# Side-chain changes in a minibinder against a Geminicoccus response regulator

Target, a response regulator from Geminicoccus: MLILVVEDEGMVAMAIERALKVAGHRVLGPTDNVEHALRLCEAQRPDVALIDLSLRDGGDGRVIARHLKEQYDTPVFLLTAQAAQARSETHVAWGVVRKPYDTGRLPRLIEFVAEMLRGHQPEPPPDVEIFMLPDHQR

Starting minibinder: MSPELRRALAEFRRLYRRLKRRGGLNDDEAQVYLISPAILDMVDDPGFNFDGDPEAEQAFENGVRSYIRRLRAILASQ

In silico complex, binder last:
């Protein structure tokens, strides 16, 4: 799958990119700002997006998430230390990956998305809060 | 890979190992700890390089040095 990565911490962005590429996916970006992210999406539509809520220079990842939902209905996961901040976005995001997270587990999240898009009902990854699906926390 | 980057990576690896042995991370620094092994695994990949781009190599070295400072601060907080 083609995965947009929006993350302002370069070391984290590189770790995400490596984990996804090793799993056989392609990465759009990674990028650290809203304007560049929107240009990348206009040039090539991502299948999934992983977007940090708070970006450098006051950038807001929610702008990107709303654009992707409105224009392409793209599955979006927000990255945040504060899950409460992300819950205002239940209409545009599929869920939240709570910081701290292990980048090595992100390919499992992508497989969850792939199975959902095929019309299956996979179990959500344990470290992800899902907004758009029935909650099966037991 | 420049000699400066190689030395920085050796120090980064040493600090990560000290932190791993210590344990007891607070939540504020847990992301640094979880990312460190992913970075070390990436640089140990035989295919890892900067494609001859010195700006990319310098940016990566700057990131490694930033992590060295953060790891030192965590270790010193004891």
């Amino acid at each position: 799958m083609l995965i947009l990565v929006v993350e302002d911490e370069g070391m984290v962005a590189m770790a995400i990119e490596r984990a996804l590429k090793v799993a056989g996916h392609r990465v759009l970006g990674p990028t650290d700002n809203v304007e560049h992210a929107l240009r990348l999406c206009e040039a090539q539509r991502p299948d999934v997006a992983l977007i940090d809520l708070s970006l450098r220079d006051g950038g807001d990842g929610r702008v990107i998430a709303r654009h992707l939902k409105e224009q392409y209905d793209t599955p979006v996961f927000l990255l945040t230390a504060q899950a409460a901040q992300a819950r205002s976005e239940t209409h545009v995001a599929w869920g939240v990956v709570r910081k701290p997270y292990d980048t090595g587990r992100l390919p499992r999240l992508i497989e969850f998305v792939a199975e959902m898009l095929r019309g299956h009902q996979p179990e959500p990854p344990p470290d992800v809060e899902i907004f758009m699906l029935p909650d099966h926390q037991r | 890979m420049s000699p400066e980057l190689r030395r920085a990576l050796a120090e980064f690896r040493r600090l990560y190992r000290r932190l791993k042995r210590r344990g007891g991370l607070n939540d504020d620094e847990a992301q640094v700890y979880l990312i460190s092994p992913a970075i070390l695994d990436m640089v140990d990949d035989p295919g890892f390089n900067f494609d001859g781009d010195p700006e990319a190599e310098q940016a990566f070295e700057n990131g490694v040095r930033s992590y060295i400072r953060r790891l030192r601060a965590i270790l010193a907080s004891q």

All structures and binding outcomes described here are in silico predictions, not measurements.

## The surface from target Met14 and Arg18 to Glu9

With the starting design as the baseline, Ala30Ser, Met42Gly and Phe48Tyr sharply lowered predicted affinity. In binder helix 2, Ala30 had rested on target Pro100, and Met42 on target Met14 and Arg18, while binder loop residue Phe48 only grazed Met14. The candidate could not be placed reliably and was discarded. Glycine removes a packing side chain and tends to destabilize helices, making Met42Gly a plausible cause.

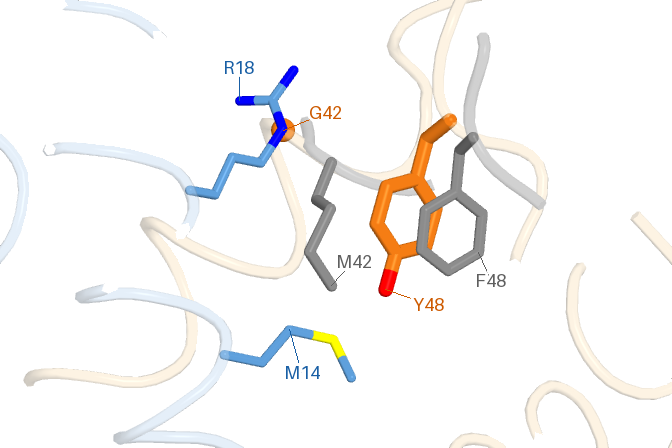
Met42Gly and Phe48Tyr near target Met14 and Arg18, with old side chains gray, new ones orange and target residues blue. Each close-up shows one of several predicted models, with close polar atoms joined by dashes; a bond that most other predictions lack is treated as absent in the text.

Computed scoring placed Ala30Glu, Asp41Glu and Tyr67Trp above the running best, and all three were kept. In binder helix 3, Trp67 gave up tyrosine's hydrogen bond to target Glu9 but still lay against Glu9 and Met11 and also reached Val12. The larger ring may cover this partly nonpolar patch better, although its effect was not isolated. Binder Glu30 stayed on target Pro100, and Glu41 in helix 2 made no lasting contact. Binder Asp27, Gln31 and Ile39 gained packing against target Pro100, Tyr101 and Ala15, respectively.

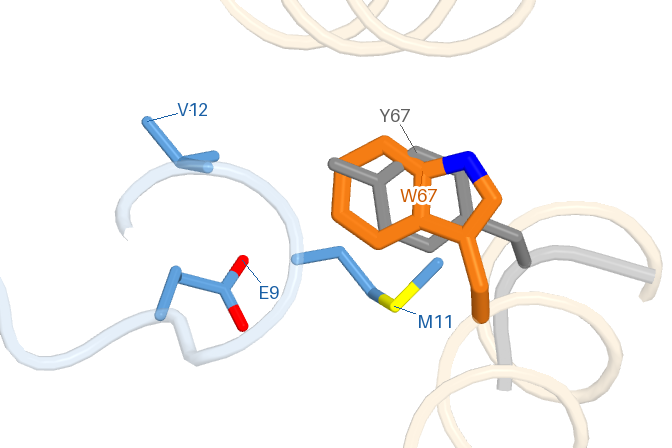
Tyr67Trp beside target Glu9, Met11 and Val12.

## The target loop at Pro100 and Tyr101

Versus the running best, a candidate with Gln31Val, Ile39Ala, Asp45Glu and Arg70Ala was predicted to bind far worse. It had no dependable pose and was dropped. Valine cannot reproduce the hydrogen bond from binder Gln31 to the backbone of target Tyr101. The alanines would reduce packing at target Met11 and Ala15 and remove the salt bridge from helix 3 to target Glu9, while Asp45Glu lengthened the binder loop side chain that had paired with target Arg18.

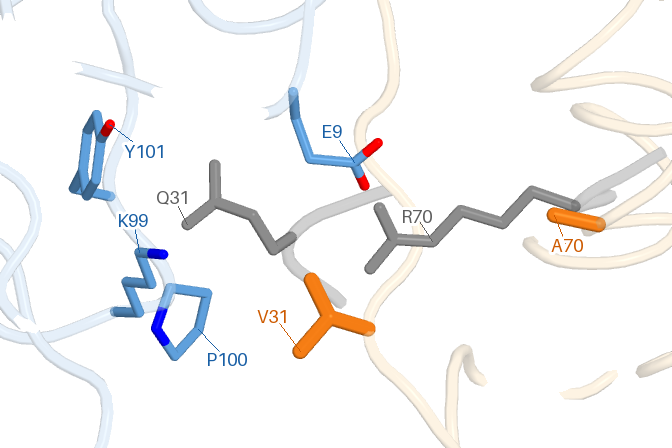
Gln31Val and Arg70Ala, overlaid on the earlier design's pose, with target Glu9, Lys99, Pro100 and Tyr101.

Glu30Gly, Gln31Thr and Ala38Leu, all in helix 2, took modelled affinity far below that of the running best. No clear binding mode emerged, and none was retained. Glycine lacks the side chain that had met target Pro100, and threonine may be too short to reach the Tyr101 backbone. Leucine may also have crowded target Ala15 and Thr103, which binder Ala38 had just brushed.

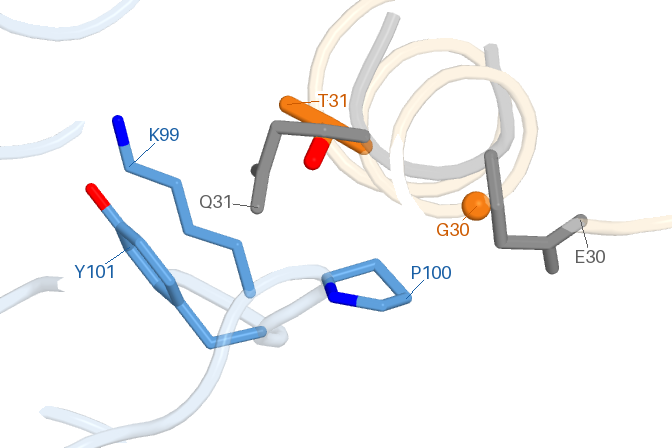
Gln31Thr and Glu30Gly beside target Lys99, Pro100 and Tyr101.

## Around target Met11

The prediction for Phe12Leu and Glu29Gln ranked above the running best, and both were carried forward. In binder helix 1, Phe12 had skimmed target Met11, whereas Leu12 made no persistent contact; neither did the old or new residue at position 29 of helix 2. Binder Glu41 gained a salt bridge to target Arg18, and binder Ile39 lost contact with target Ala15. The benefit may have been indirect, perhaps through altered helix packing.

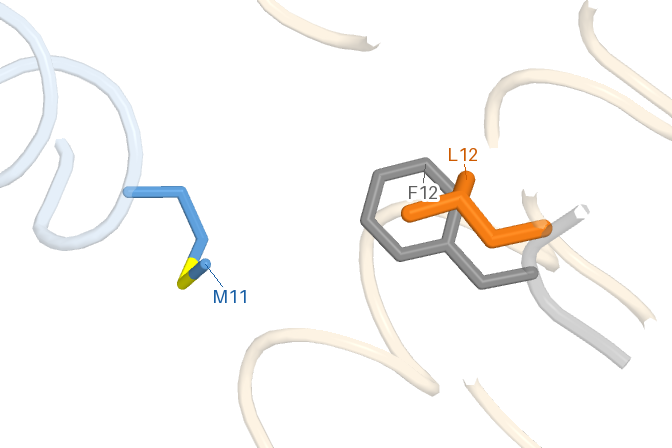
Phe12Leu near target Met11.

Compared with the running best, Glu30Arg with Trp67Leu was expected to bind far worse, and the pair was rejected. Binder Arg30 still met target Pro100, but Leu67 lost tryptophan's contacts with target Glu9, Met11 and Val12, suggesting that this site needs the reach of a large ring. Binder Gln31 picked up target Lys99, while binder Leu34, Ile35 and Glu41 parted from target Tyr101, Ala15 and Arg18, respectively.

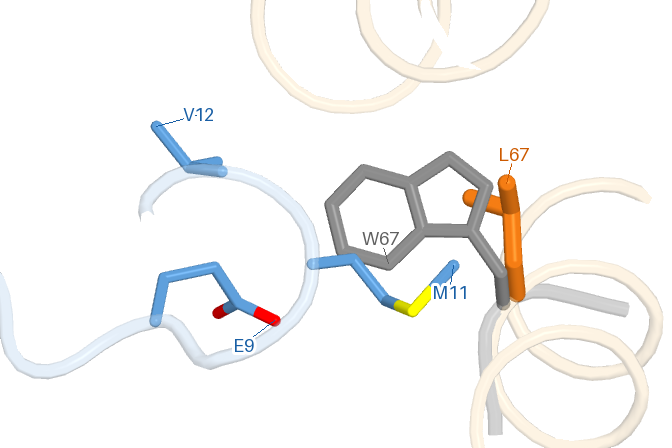
Trp67Leu beside target Glu9, Met11 and Val12.

## The binder's nonpolar face and its surroundings

Relative to the running best, Asp27Gln, Leu34Met, Glu41Val and Phe60Trp greatly reduced predicted affinity and were not kept. In binder helix 2, Asp27 had touched target Pro100, Leu34 had covered Pro100 and Tyr101, and Glu41 had paired with target Arg18. Binder Phe60, in helix 3, had lain against target Met14. The candidate's pose was uncertain, so the effects of lost charges and reshaped nonpolar side chains could not be separated.

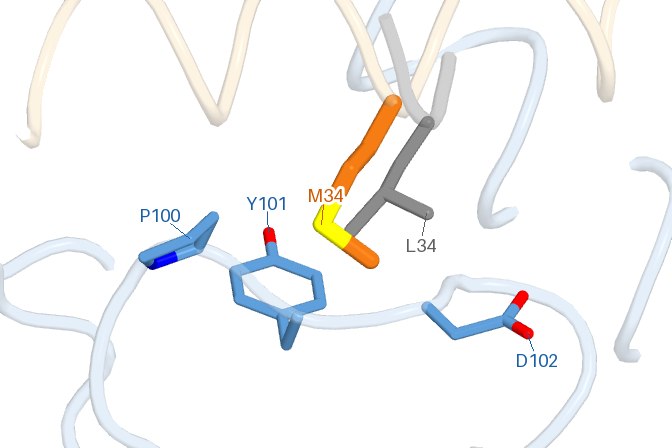
Leu34Met beside target Pro100, Tyr101 and Asp102.

Scoring of Lys20Arg, Asp28Ala and Ile68Val put predicted binding above the running best, and this candidate replaced it. The positions lie in helices 1, 2 and 3, respectively, and none engaged the target consistently before or after mutation. The contacts did not explain the gain.

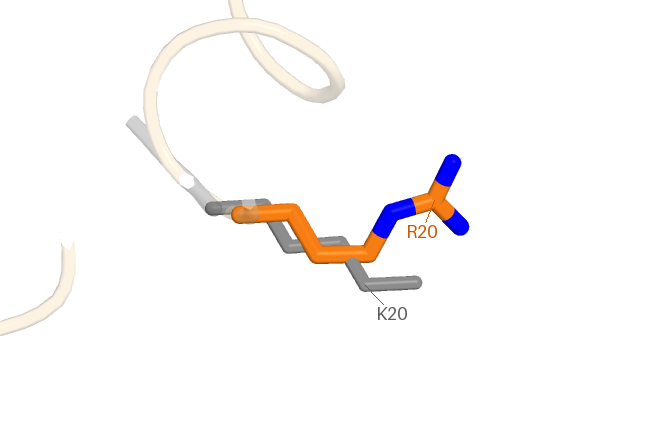
Lys20Arg, with no target residue close enough to be drawn.

Against the running best, Leu34Phe with Phe60Trp was modelled as binding far worse and was set aside. Binder Phe34 retained target Pro100 and Tyr101 and added Asp102, while binder Trp60 retained target Met11 and Met14. However, target Arg18 lost its salt bridge with binder Glu41 and its packing with binder Asp45. The bulkier rings may have shifted the binder; touching more of the target did not ensure a better fit.

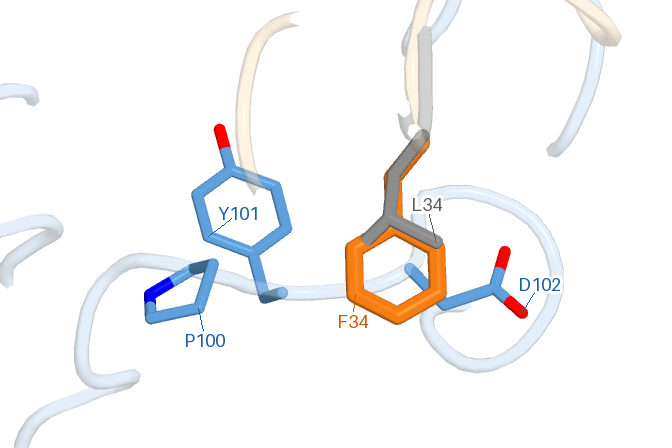
Leu34Phe beside target Pro100, Tyr101 and Asp102.

With the running best as the baseline, Ala38Thr, Ile39Val and Phe60Tyr lowered computed affinity steeply. Binder Ala38 had sat against target Ala15, Ile39 against target Met11, and Phe60 against Met11 and Met14. The candidate lacked a trustworthy pose and was discarded. New hydroxyl groups may have been costly to bury at these nonpolar contacts, and the shorter valine may have left a gap.

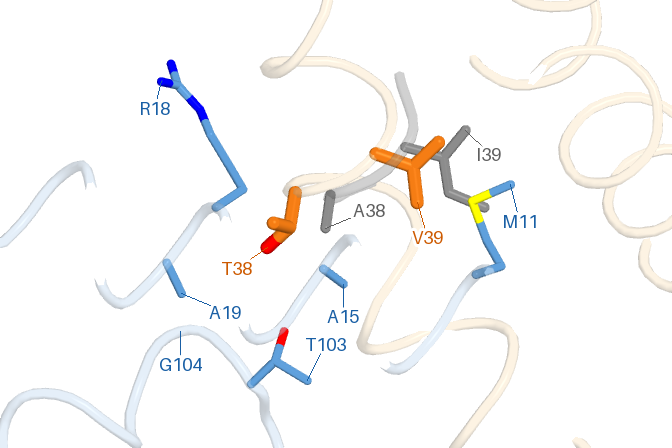
Ala38Thr and Ile39Val with nearby target residues, including Met11, Ala15, Arg18 and Thr103.

Gln31Val, Ile39Leu and Met42Trp scored far below the running best in the prediction and were not adopted. With no reliable placement, the cause could only be inferred. Valine again removed the side chain bonded to the target Tyr101 backbone, leucine altered the branching against target Met11, and a rigid ring replaced flexible methionine at target Met14 and Arg18.

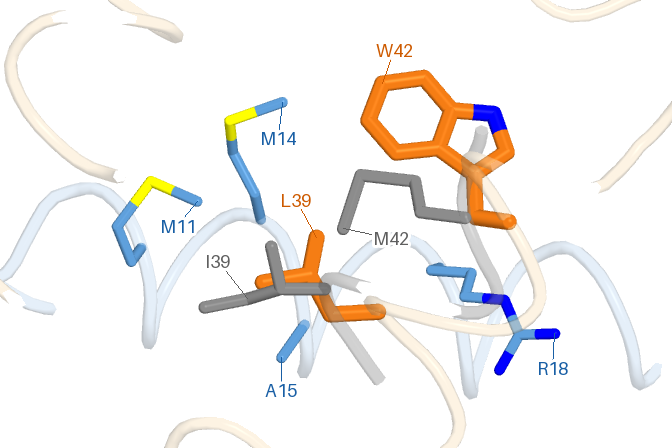
Met42Trp and Ile39Leu, overlaid on the earlier design's pose, with target Met11, Met14, Ala15 and Arg18.

## The target helix from Val12 to Arg18

Versus the running best, Asp45Asn, Val64Leu and Arg70Lys were predicted to weaken binding and were left behind. Neutral binder Asn45 still lay against target Arg18 but formed a hydrogen bond in place of the salt bridge, and binder Glu41 also lost its bridge to Arg18. In binder helix 3, Leu64 grazed target Met11 as valine had, and Lys70 preserved the salt bridge to target Glu9. Lost charge pairing at Arg18 was therefore the likeliest explanation.

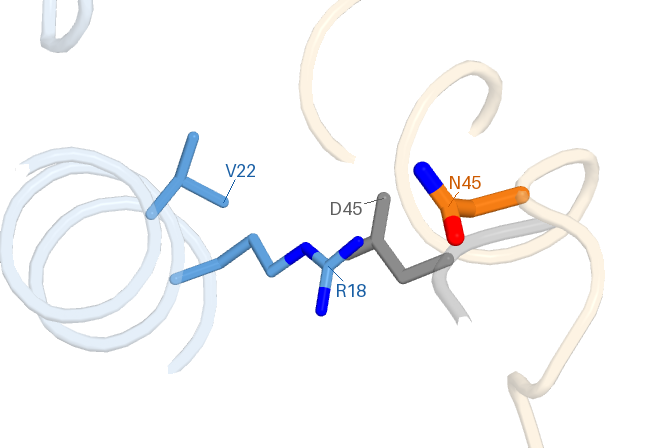
Asp45Asn near target Arg18 and Val22.

Leu34Ile, Ile35Glu and Asp45Glu brought expected affinity far below that of the running best, which stayed in place. The candidate had no well-defined pose. Binder Ile35, in helix 2, had nestled against target Val12 and Ala15, where burying a carboxylate would probably be unfavorable. Changed branching beside target Pro100 and Tyr101, or a longer acid facing target Arg18, may also have contributed.

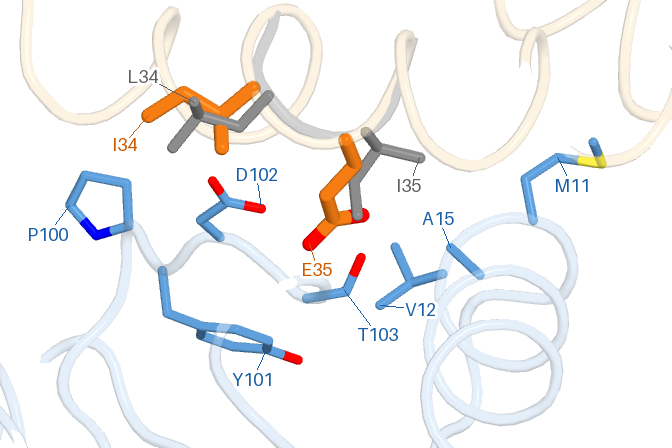
Ile35Glu and Leu34Ile, overlaid on the earlier design's pose, with target residues including Val12, Ala15, Pro100 and Tyr101.

Computed scoring placed Ile35Leu, Asp45Phe and Trp67Tyr far below the running best, and they were rejected. The complex could not be modelled with confidence. Phenylalanine cannot form a salt bridge with target Arg18, and the other two mutations reshaped side chains that both met target Val12. Tyr67 had supported an interface in the starting design, so that reversion alone seemed an incomplete explanation.

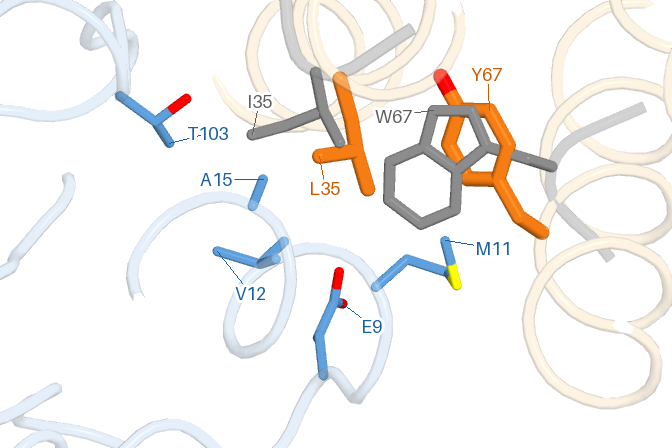
Ile35Leu and Trp67Tyr with target Glu9, Met11, Val12, Ala15 and Thr103.

## The periphery of the interface

Compared with the running best, a candidate with Leu19Ala, Asn26Thr, Tyr33Leu and Pro37Gly was predicted to bind better, and all four were retained. These sites, in helix 1 (19), a loop (26) and helix 2 (33 and 37), had no sustained target contact before or after. Binder Leu34 gained target Asp102, while binder Ile35 lost target Ala15 and binder Glu41 lost its bridge to target Arg18. Removing proline may have relaxed helix 2, but the contacts did not establish a cause.

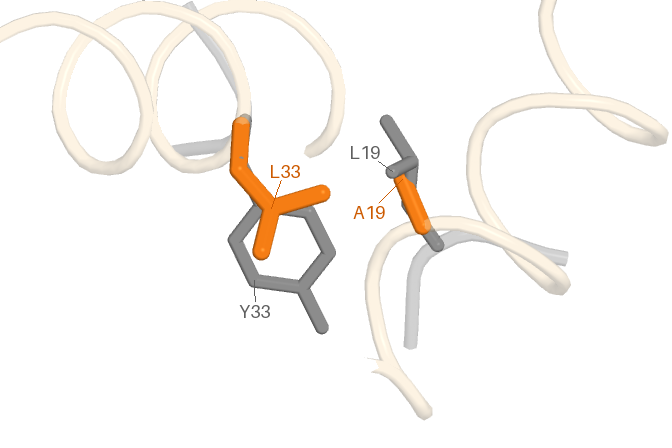
Leu19Ala and Tyr33Leu, with no target residue near enough to be drawn.

Relative to the running best, Asp27Trp, Glu30Phe, Asp45Trp and Gly63Ala severely lowered modelled affinity and were not kept. No credible pose was found. Bulky aromatics replaced the acids resting on target Pro100 and the acid paired with target Arg18, plausibly adding crowding to the loss of charge. Alanine also added a methyl group where binder Gly63, in helix 3, had lightly touched target Met11.

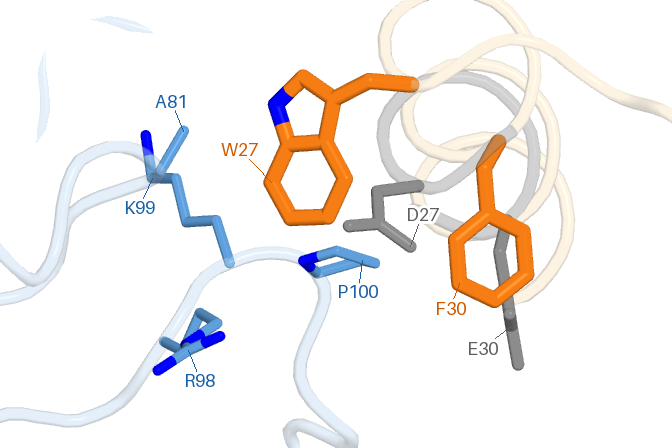
Asp27Trp and Glu30Phe near target Ala81, Arg98, Lys99 and Pro100.

## The interface as a whole

The best design combined Phe12Leu, Leu19Ala, Lys20Arg, Asn26Thr, Asp28Ala, Glu29Gln, Ala30Glu, Tyr33Leu, Pro37Gly, Asp41Glu, Tyr67Trp and Ile68Val. Its interface was modelled with confidence, and it was predicted to bind far better than the starting design.

Final minibinder: MSPELRRALAELRRLYRRARRRGGLTDAQEQVLLISGAILEMVDDPGFNFDGDPEAEQAFENGVRSWVRRLRAILASQ

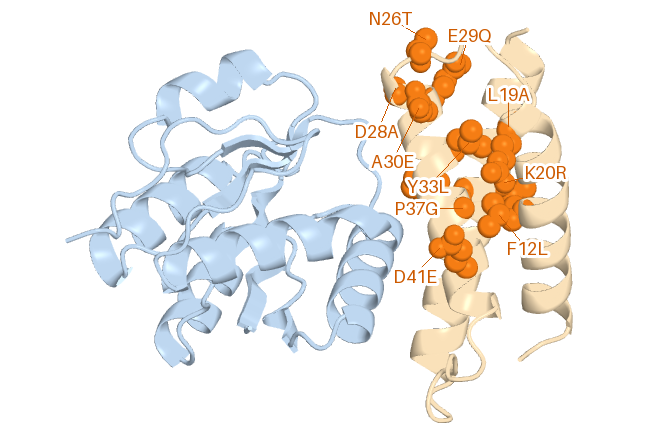
The final complex, with the target pale blue, the binder pale orange and side chains that differ from the start as orange spheres.

Because mutations were always combined, preferences at single positions remain inferences. The predictions favored a closely fitted nonpolar face, with binder Ile35, Ile39, Met42, Phe60 and a large aromatic, Trp67, covering target Met11, Val12 and Met14. At target Pro100 to Asp102, they favored packing by binder Asp27, Glu30 and Leu34, with Gln31 hydrogen bonding to the target Tyr101 backbone. They also favored complementary charges, binder Asp45 for target Arg18 and binder Arg70 for target Glu9, whereas the bridge from binder Glu41 appeared dispensable.

The predictions disfavored candidates that added bulk at binder positions 34, 38, 42 or 60, put polar groups into the nonpolar face, shortened Gln31 or Trp67, or replaced Asp45. Apart from the set containing Tyr67Trp, the favored mutations lay outside the main contacts and left the side chains that carry the interface unchanged.